Biochemist: The target is a LysM peptidoglycan-binding domain-containing protein from Apibacter, possibly just one domain of it: MLTYRVQKGDTLETVANRLGLTIFELRNYHNLHCELWQLIGRELTPKINYILYELREKKAEKKEMPKWPPC

The starting design is a 77-residue minibinder: GSSREARALERRLVVLALLASPEEQRERIRVLQILLARFRRQRGRMSPSEQRDTVDSIREQVDDLAADIAATRAAAQ

Backbone model:
């Protein structure tokens, strides 16, 4: 579980894009792991100072192909 | 109050689950159902304003999900 510190001007869209996630992946993960009073609804509000997230898995090719170069 | 609205949102999600098609929409329903179940268990430890903020956040997501489901169904016709 990783923590993103919300910056001035951030939206769910800009943060999700930066982290390589969809808005729904970002919001769902945060909402499932935060305290209920820190839930994110439609958009970020001033009360939300951080977003909890997890990165998508690395590409399977790197993990399953130890030889170099794979192509 | 907050408790009555949370129960209404639970009933709304049951109906939406019957209508949702893409796996993403079904996952959104599951998450919101989990959050409402947590709210029911934890509301006694929350202030009235925290309860309202929590339910408002969930309602916004249910409203947006319902709109997305309706749009998906219209496009499939």
């Amino acid at each position: 579980m990783l923590t993103y510190r919300v910056q001035k001007g951030d939206t769910l869209e800009t943060v999700a894009n930066r982290l390589g996630l969809t808005i729904f992946e970002l919001r769902n993960y945060h909402n499932l792991h935060c305290e209920l009073w820190q839930l994110i609804g439609r958009e970020l509000t001033p009360k939300i100072n951080y977003i909890l997230y997890e990165l998508r898995e690395k590409k399977a090719e790197k993990k399953e192909m130890p030889k170099w170069p794979p192509c | 109050g907050s408790s009555r609205e949370a129960r209404a949102l639970e009933r709304r999600l049951v109906v939406l689950a019957l209508l949702a098609s893409p796996e993403e929409q079904r996952e959104r329903i599951r998450v919101l159902q989990i959050l409402l179940a947590r709210f029911r268990r934890q509301r006694g430890r929350m202030s009235p304003s925290e309860q309202r903020d929590t339910v408002d956040s969930i309602r916004e997501q249910v409203d947006d999900l319902a709109a997305d489901i309706a749009a998906t169904r219209a496009a499939a016709q």

Where do the two meet?

Structural biologist: Every structure and outcome I describe is computed, and none is measured. The binder lays its second and third helices across the target. Helix 2 covers target F24, N28, N31, L32 and L36, and the loop after it reaches target L36 and W37. Helix 3 follows the target's L36 to R42 stretch, with salt bridges from binder D53 to target K47 and from binder D64 to target R42.

Biochemist: What does the first swap in the binder, M46W, do?

Structural biologist: It is expected to reduce affinity sharply. Binder M46 sits in the loop, resting against target L36 and W37. With tryptophan there, the binder cannot be placed reliably, so its new contacts are unknown. The rigid ring may be too bulky for a space that suits flexible methionine.

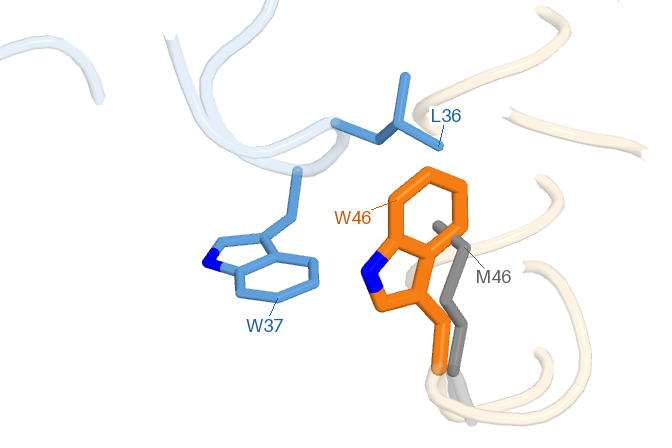
M46W is overlaid on the earlier pose, with the old side chain gray, the new one orange, and target L36 and W37 blue. Throughout, dashed lines are the polar contacts of just the one model drawn; a bond that most other predictions lack is treated as absent in the text.

Biochemist: What about F39Y+E60S?

Structural biologist: Computed binding goes down a long way. Binder position 39, in helix 2, only grazes target L36 with either ring. In helix 3, serine keeps both the contact that E60 makes with target R42 and the hydrogen bond to its backbone. Losing a negative charge near that arginine could matter, but this trial cannot separate the two swaps.

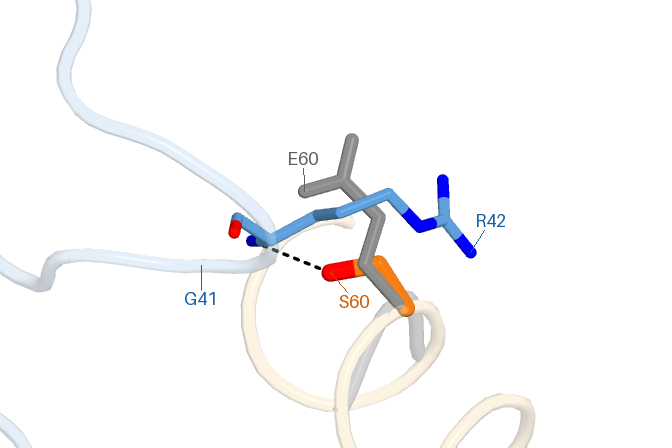
E60S is shown beside target G41 and R42.

Biochemist: And R45S, in the binder's loop?

Structural biologist: That swap is predicted to be neutral. Neither residue touches the target consistently, which probably explains the tolerance. Binder S57 gains a hydrogen bond to the backbone of target L39, without evident benefit, and R45 stays.

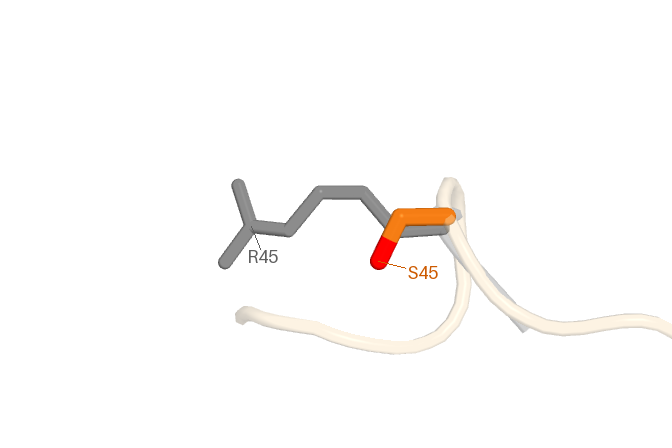
R45S is shown with no target residue near enough to draw.

Biochemist: How does E60L fare?

Structural biologist: This variant is expected to be a much weaker binder. Glutamate lies against target R42 and bonds to its backbone, whereas the leucine variant has no dependable docked position. I infer that a nonpolar side chain is a poor partner for this charged spot.

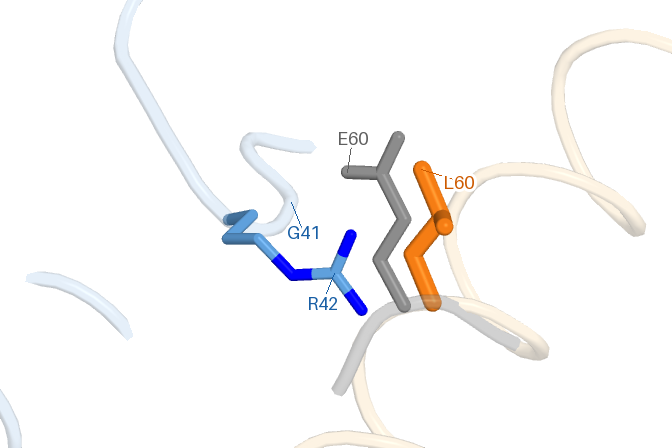
E60L appears with target G41 and R42.

Biochemist: What happens with histidine there, E60H?

Structural biologist: The predicted effect is strongly negative. Histidine still touches target R42 but loses the backbone hydrogen bond, and a new bond from binder R38 to the backbone of target L32 does not compensate. Serine, leucine and histidine all lack glutamate's negative charge, which is a plausible common cause.

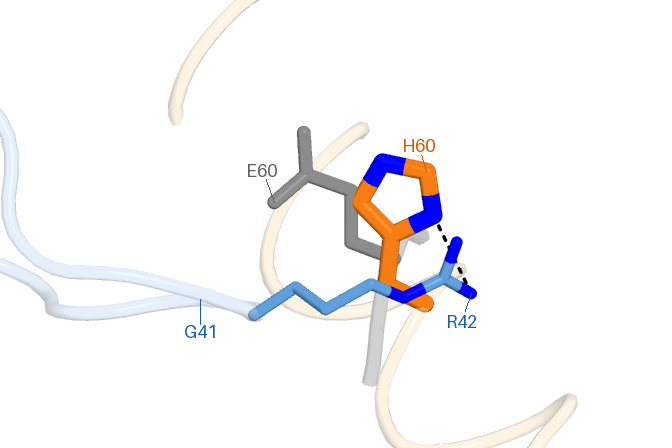
E60H is drawn next to target G41 and R42.

Biochemist: One turn along helix 3, what does D64S do?

Structural biologist: It is predicted to be highly deleterious. Binder D64 forms a salt bridge with target R42, which a small, uncharged serine cannot replace. That loss is the likely reason, although the variant's placement is too uncertain to inspect.

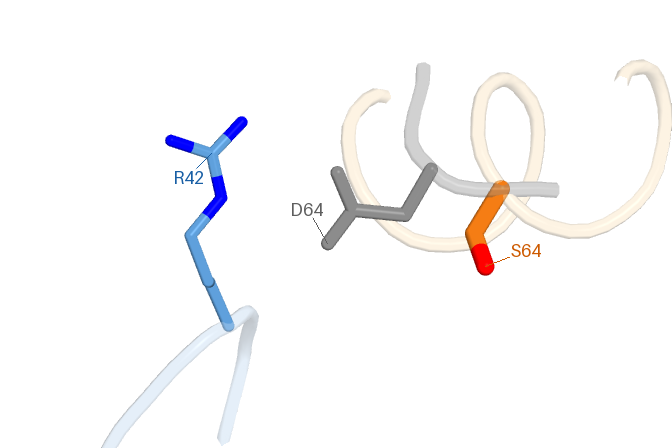
D64S is shown with target R42.

Biochemist: How does V14R+L35N compare with the starting design?

Structural biologist: The pair is expected to enhance affinity, and it becomes the best design so far. Binder position 14, in helix 1, has no lasting target contact before or after. In helix 2, L35 leans on target N31, L32 and L39. Asparagine instead hydrogen-bonds to the backbone of target N31 while touching L36 and L39.

Binder R38 gives up its own bond to that backbone, while binder Q61 gains one to target N31 and binder S57 gains one to the backbone of target L39. An amide may suit this mix of exposed backbone and leucines, though this trial alone credits neither swap.

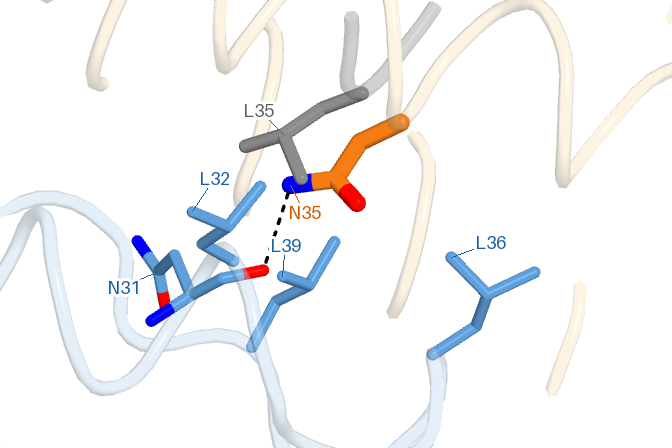
L35N is shown among target N31, L32, L36 and L39.

Biochemist: With those two carried forward, what comes of I58L+D64N?

Structural biologist: Computed binding goes down steeply. Either residue at binder position 58 contacts target L39, but at 64 the salt bridge to target R42 becomes an ordinary hydrogen bond. Binder N35 also loses target L39, binder E50 loses target W37, and binder T54 loses its bond to the backbone of target L36. Either swap could be responsible for this loosening.

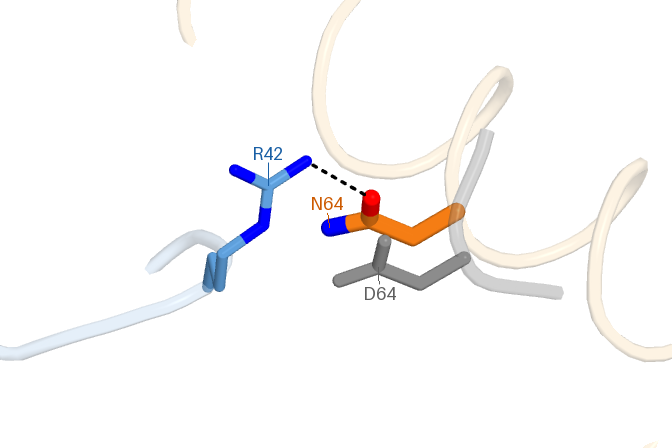
D64N is drawn beside target R42.

Biochemist: What about F39L?

Structural biologist: Predicted affinity is essentially unchanged, so F39 stays. Both side chains merely brush target L36, suggesting that the aromatic ring contributes little at this edge of the interface.

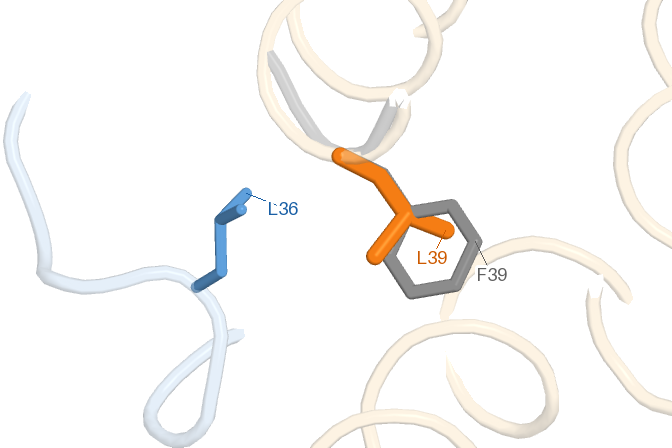
F39L appears near target L36, with the old binder overlaid on the new pose.

Biochemist: And N35L, restoring leucine while keeping R14?

Structural biologist: That is expected to reduce affinity. Leucine touches target N31 and L39, but its side chain cannot hydrogen-bond. Binder R38 regains its bond to the backbone of target N31, while binder Q61 loses its bond to that residue and binder E27 loses contact with target F24. Because only position 35 changes, this trial shows that the predictions favor asparagine in its own right.

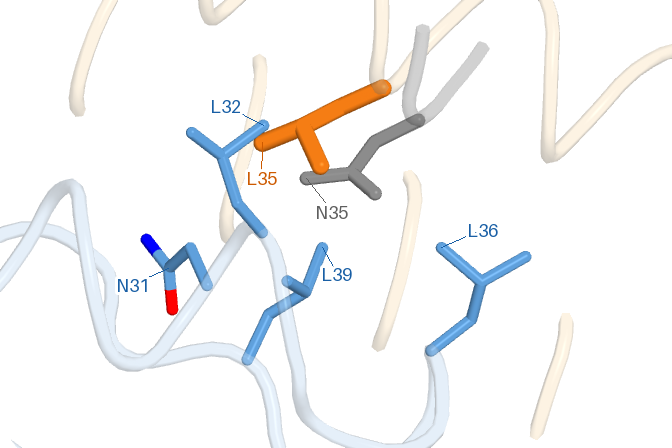
N35L is shown with target N31, L32, L36 and L39.

Biochemist: What does D64N do by itself?

Structural biologist: The variant is expected to be a far weaker binder. Asparagine is about the size of aspartate but uncharged, and the salt bridge with target R42 dwindles to a glancing contact. Binder S57 and E60 also stop nestling against target L39 and G41, respectively. Together with D64S, this points to a need for negative charge at 64.

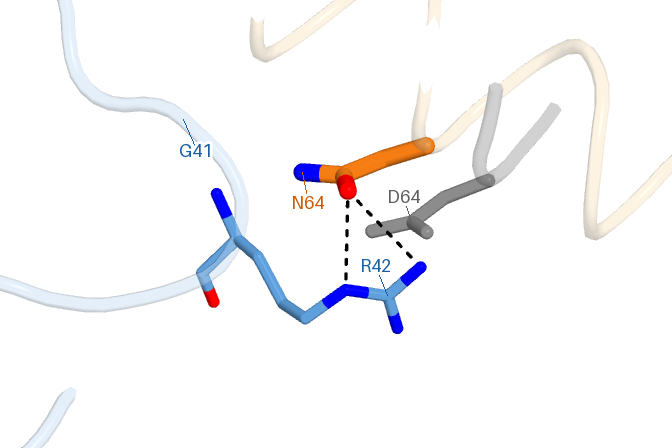
D64N appears with target G41 and R42.

Biochemist: Back in helix 2, how does R38Q turn out?

Structural biologist: It is predicted to be neutral, and R38 is retained. Glutamine stays against target L36 but drops arginine's hydrogen bond to the backbone of target C34. Binder S57 loses its backbone bond to target L39, and binder E60 its contact with target G41. Apparently these interactions are dispensable here.

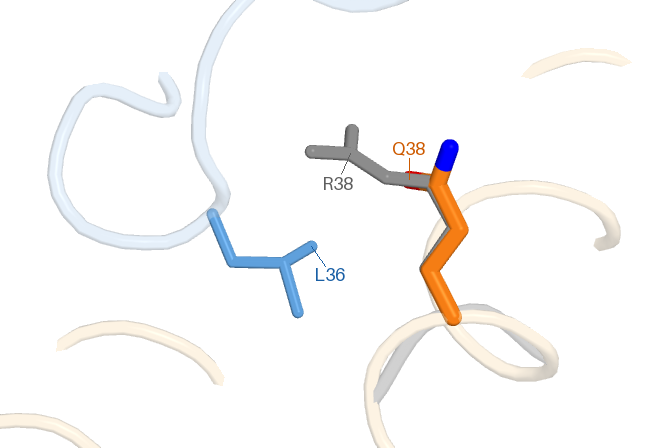
R38Q is shown by target L36, with the old binder overlaid on the new pose.

Biochemist: And E50Q, early in helix 3?

Structural biologist: Computed binding goes up, so Q50 joins the best design so far. Both glutamate and glutamine lie against target W37, and the contacts do not explain the gain. Possibly a neutral amide is easier than a charge to shield from water beside that ring.

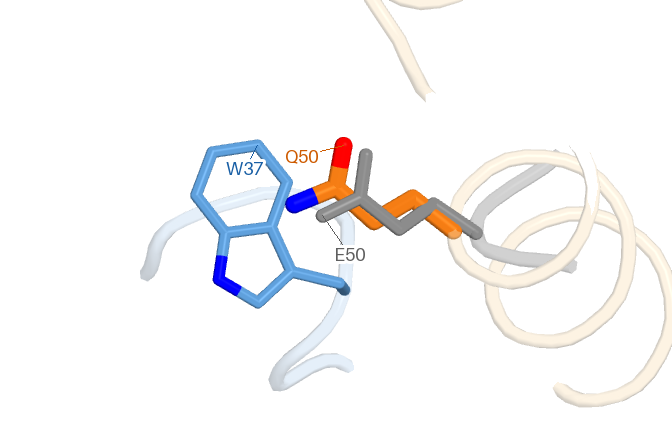
E50Q is drawn against target W37.

Biochemist: What is the effect of D53E on that design?

Structural biologist: The predicted effect is negative. Binder D53 engages target K47 through a salt bridge, close packing and a backbone hydrogen bond. Glutamate preserves only the salt bridge. Since the charge is the same, the extra length probably spoils the fit.

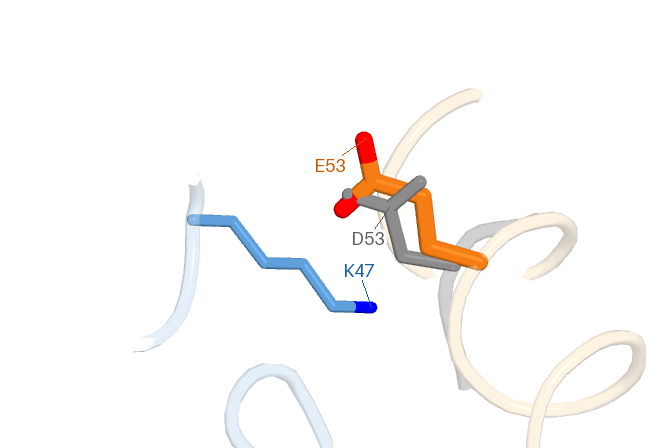
D53E is shown beside target K47.

Biochemist: How about E24K+S57N?

Structural biologist: Together they are expected to reduce affinity greatly. Binder position 24 still touches target F24, but its charge reverses, and binder R28 now sits near the similarly positive target R27. At binder position 57, asparagine keeps serine's bond to the backbone of target L39, yet loses the snug fit against it and a hydrogen bond to target K47. Binder Q50 also parts from target W37. Repulsion, crowding or both may be at work, and neither swap can be singled out.

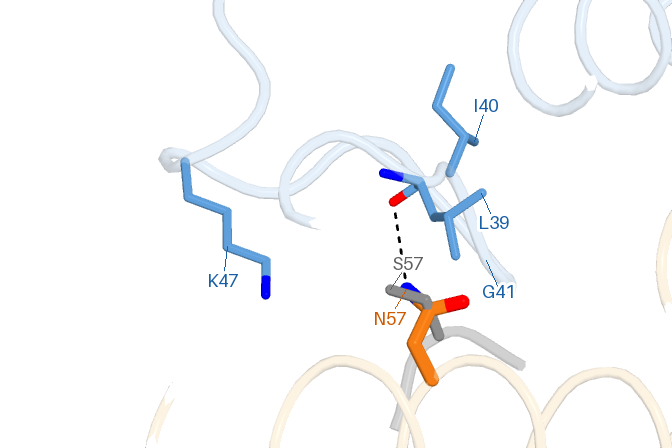
S57N appears among target L39, I40, G41 and K47.

Biochemist: What does Q61M do?

Structural biologist: It is predicted to be beneficial and is carried forward. In helix 3, binder Q61 hydrogen-bonds to target N31 and the backbone of I40, and touches G41. Methionine gives up those bonds and settles against target I40 and G41, while binder T54 gains a bond to the backbone of target W37. Nonpolar contact seems worth more here, perhaps because polar groups must shed water before they can bond.

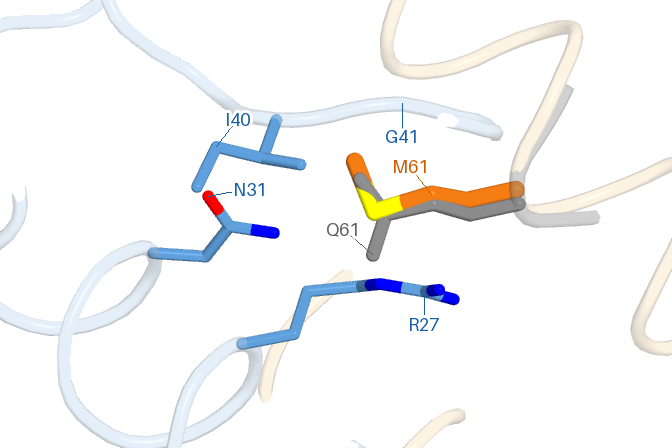
Q61M is shown with target R27, N31, I40 and G41.

Biochemist: With M61 in place, what about R38N?

Structural biologist: Computed binding goes down sharply. Asparagine still touches target L36 and lacks the bond to the backbone of target C34, but so does the tolerated glutamine. The difference may lie nearby: binder V31 loses target L32, binder N35 loses target L36, and binder T54 loses its bond to target W37. I suspect position 38 needs a longer side chain to keep this region seated.

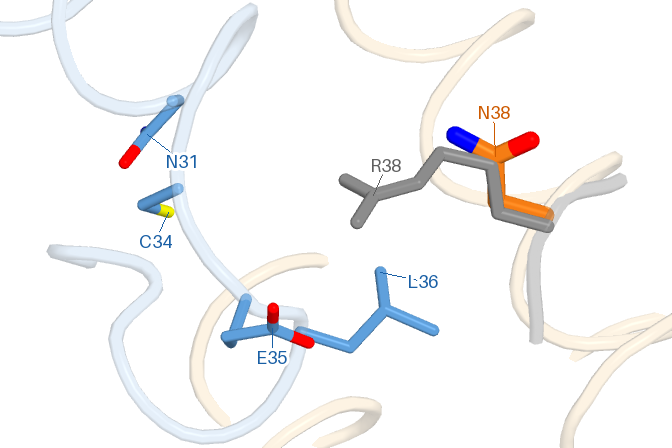
R38N is drawn with target N31, C34, E35 and L36.

Biochemist: And M61N?

Structural biologist: That variant is expected to be a weaker binder, so methionine stays. Asparagine bonds to the backbone of target I40 and touches G41, but gives up the nonpolar contact with I40. Binder N35 again loses target L36, and binder T54 its bond to target W37. Both amides thus trail methionine, consistent with a preference for hydrophobic contact.

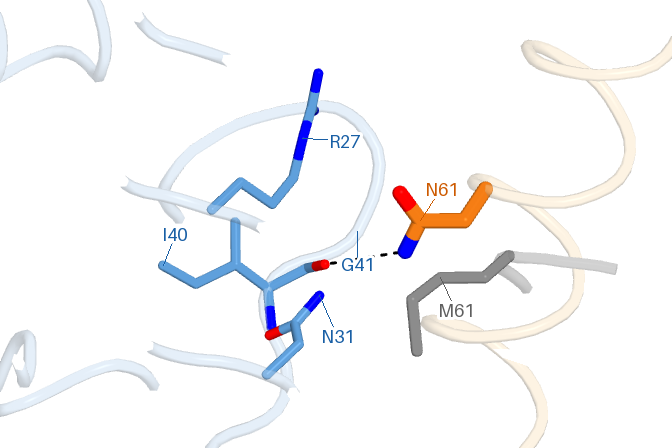
M61N appears beside target R27, N31, I40 and G41.

Biochemist: Which design comes out best overall?

Structural biologist: The one carrying V14R+L35N+E50Q+Q61M. Its interface is modelled with confidence, and it is expected to be a much stronger binder than the start. Its sequence is: GSSREARALERRLRVLALLASPEEQRERIRVLQINLARFRRQRGRMSPSQQRDTVDSIREMVDDLAADIAATRAAAQ

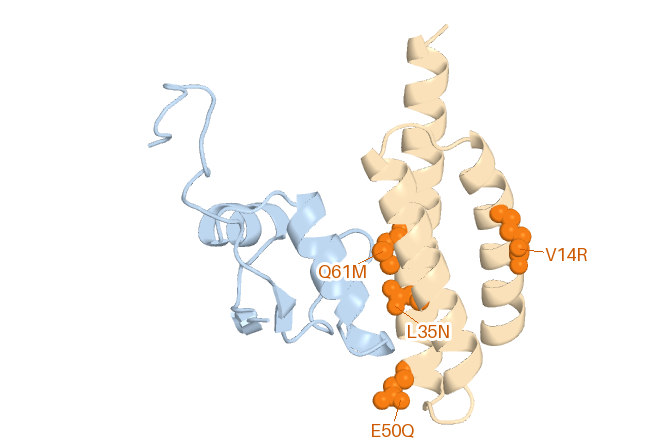
The final complex shows the target in pale blue, the binder in pale orange, and side chains that differ from the start as orange spheres.

Biochemist: So what does this target want from a binder?

Structural biologist: The predictions favor acidic residues on helix 3 facing the target's positive charges: E60 and D64 at target R42, and the short D53 at target K47. They also favor methionine at binder position 61 against target I40 and G41, neutral glutamine at 50 beside target W37, and asparagine at 35 to bond with the backbone of target N31. Binder position 38 appears to need length, with arginine or glutamine against target L36. Binder T54 and S57 supply backbone hydrogen bonds, and binder E24, E27 and R28 surround target F24, although no trial isolates their roles.

Binder positions 39 and 45 look tolerant, and the value of R14 is unresolved. The predictions argue against removing the charge at 60 or 64, lengthening 53, shortening 38 to asparagine, returning 35 to leucine, putting an amide at 61, or placing tryptophan at 46.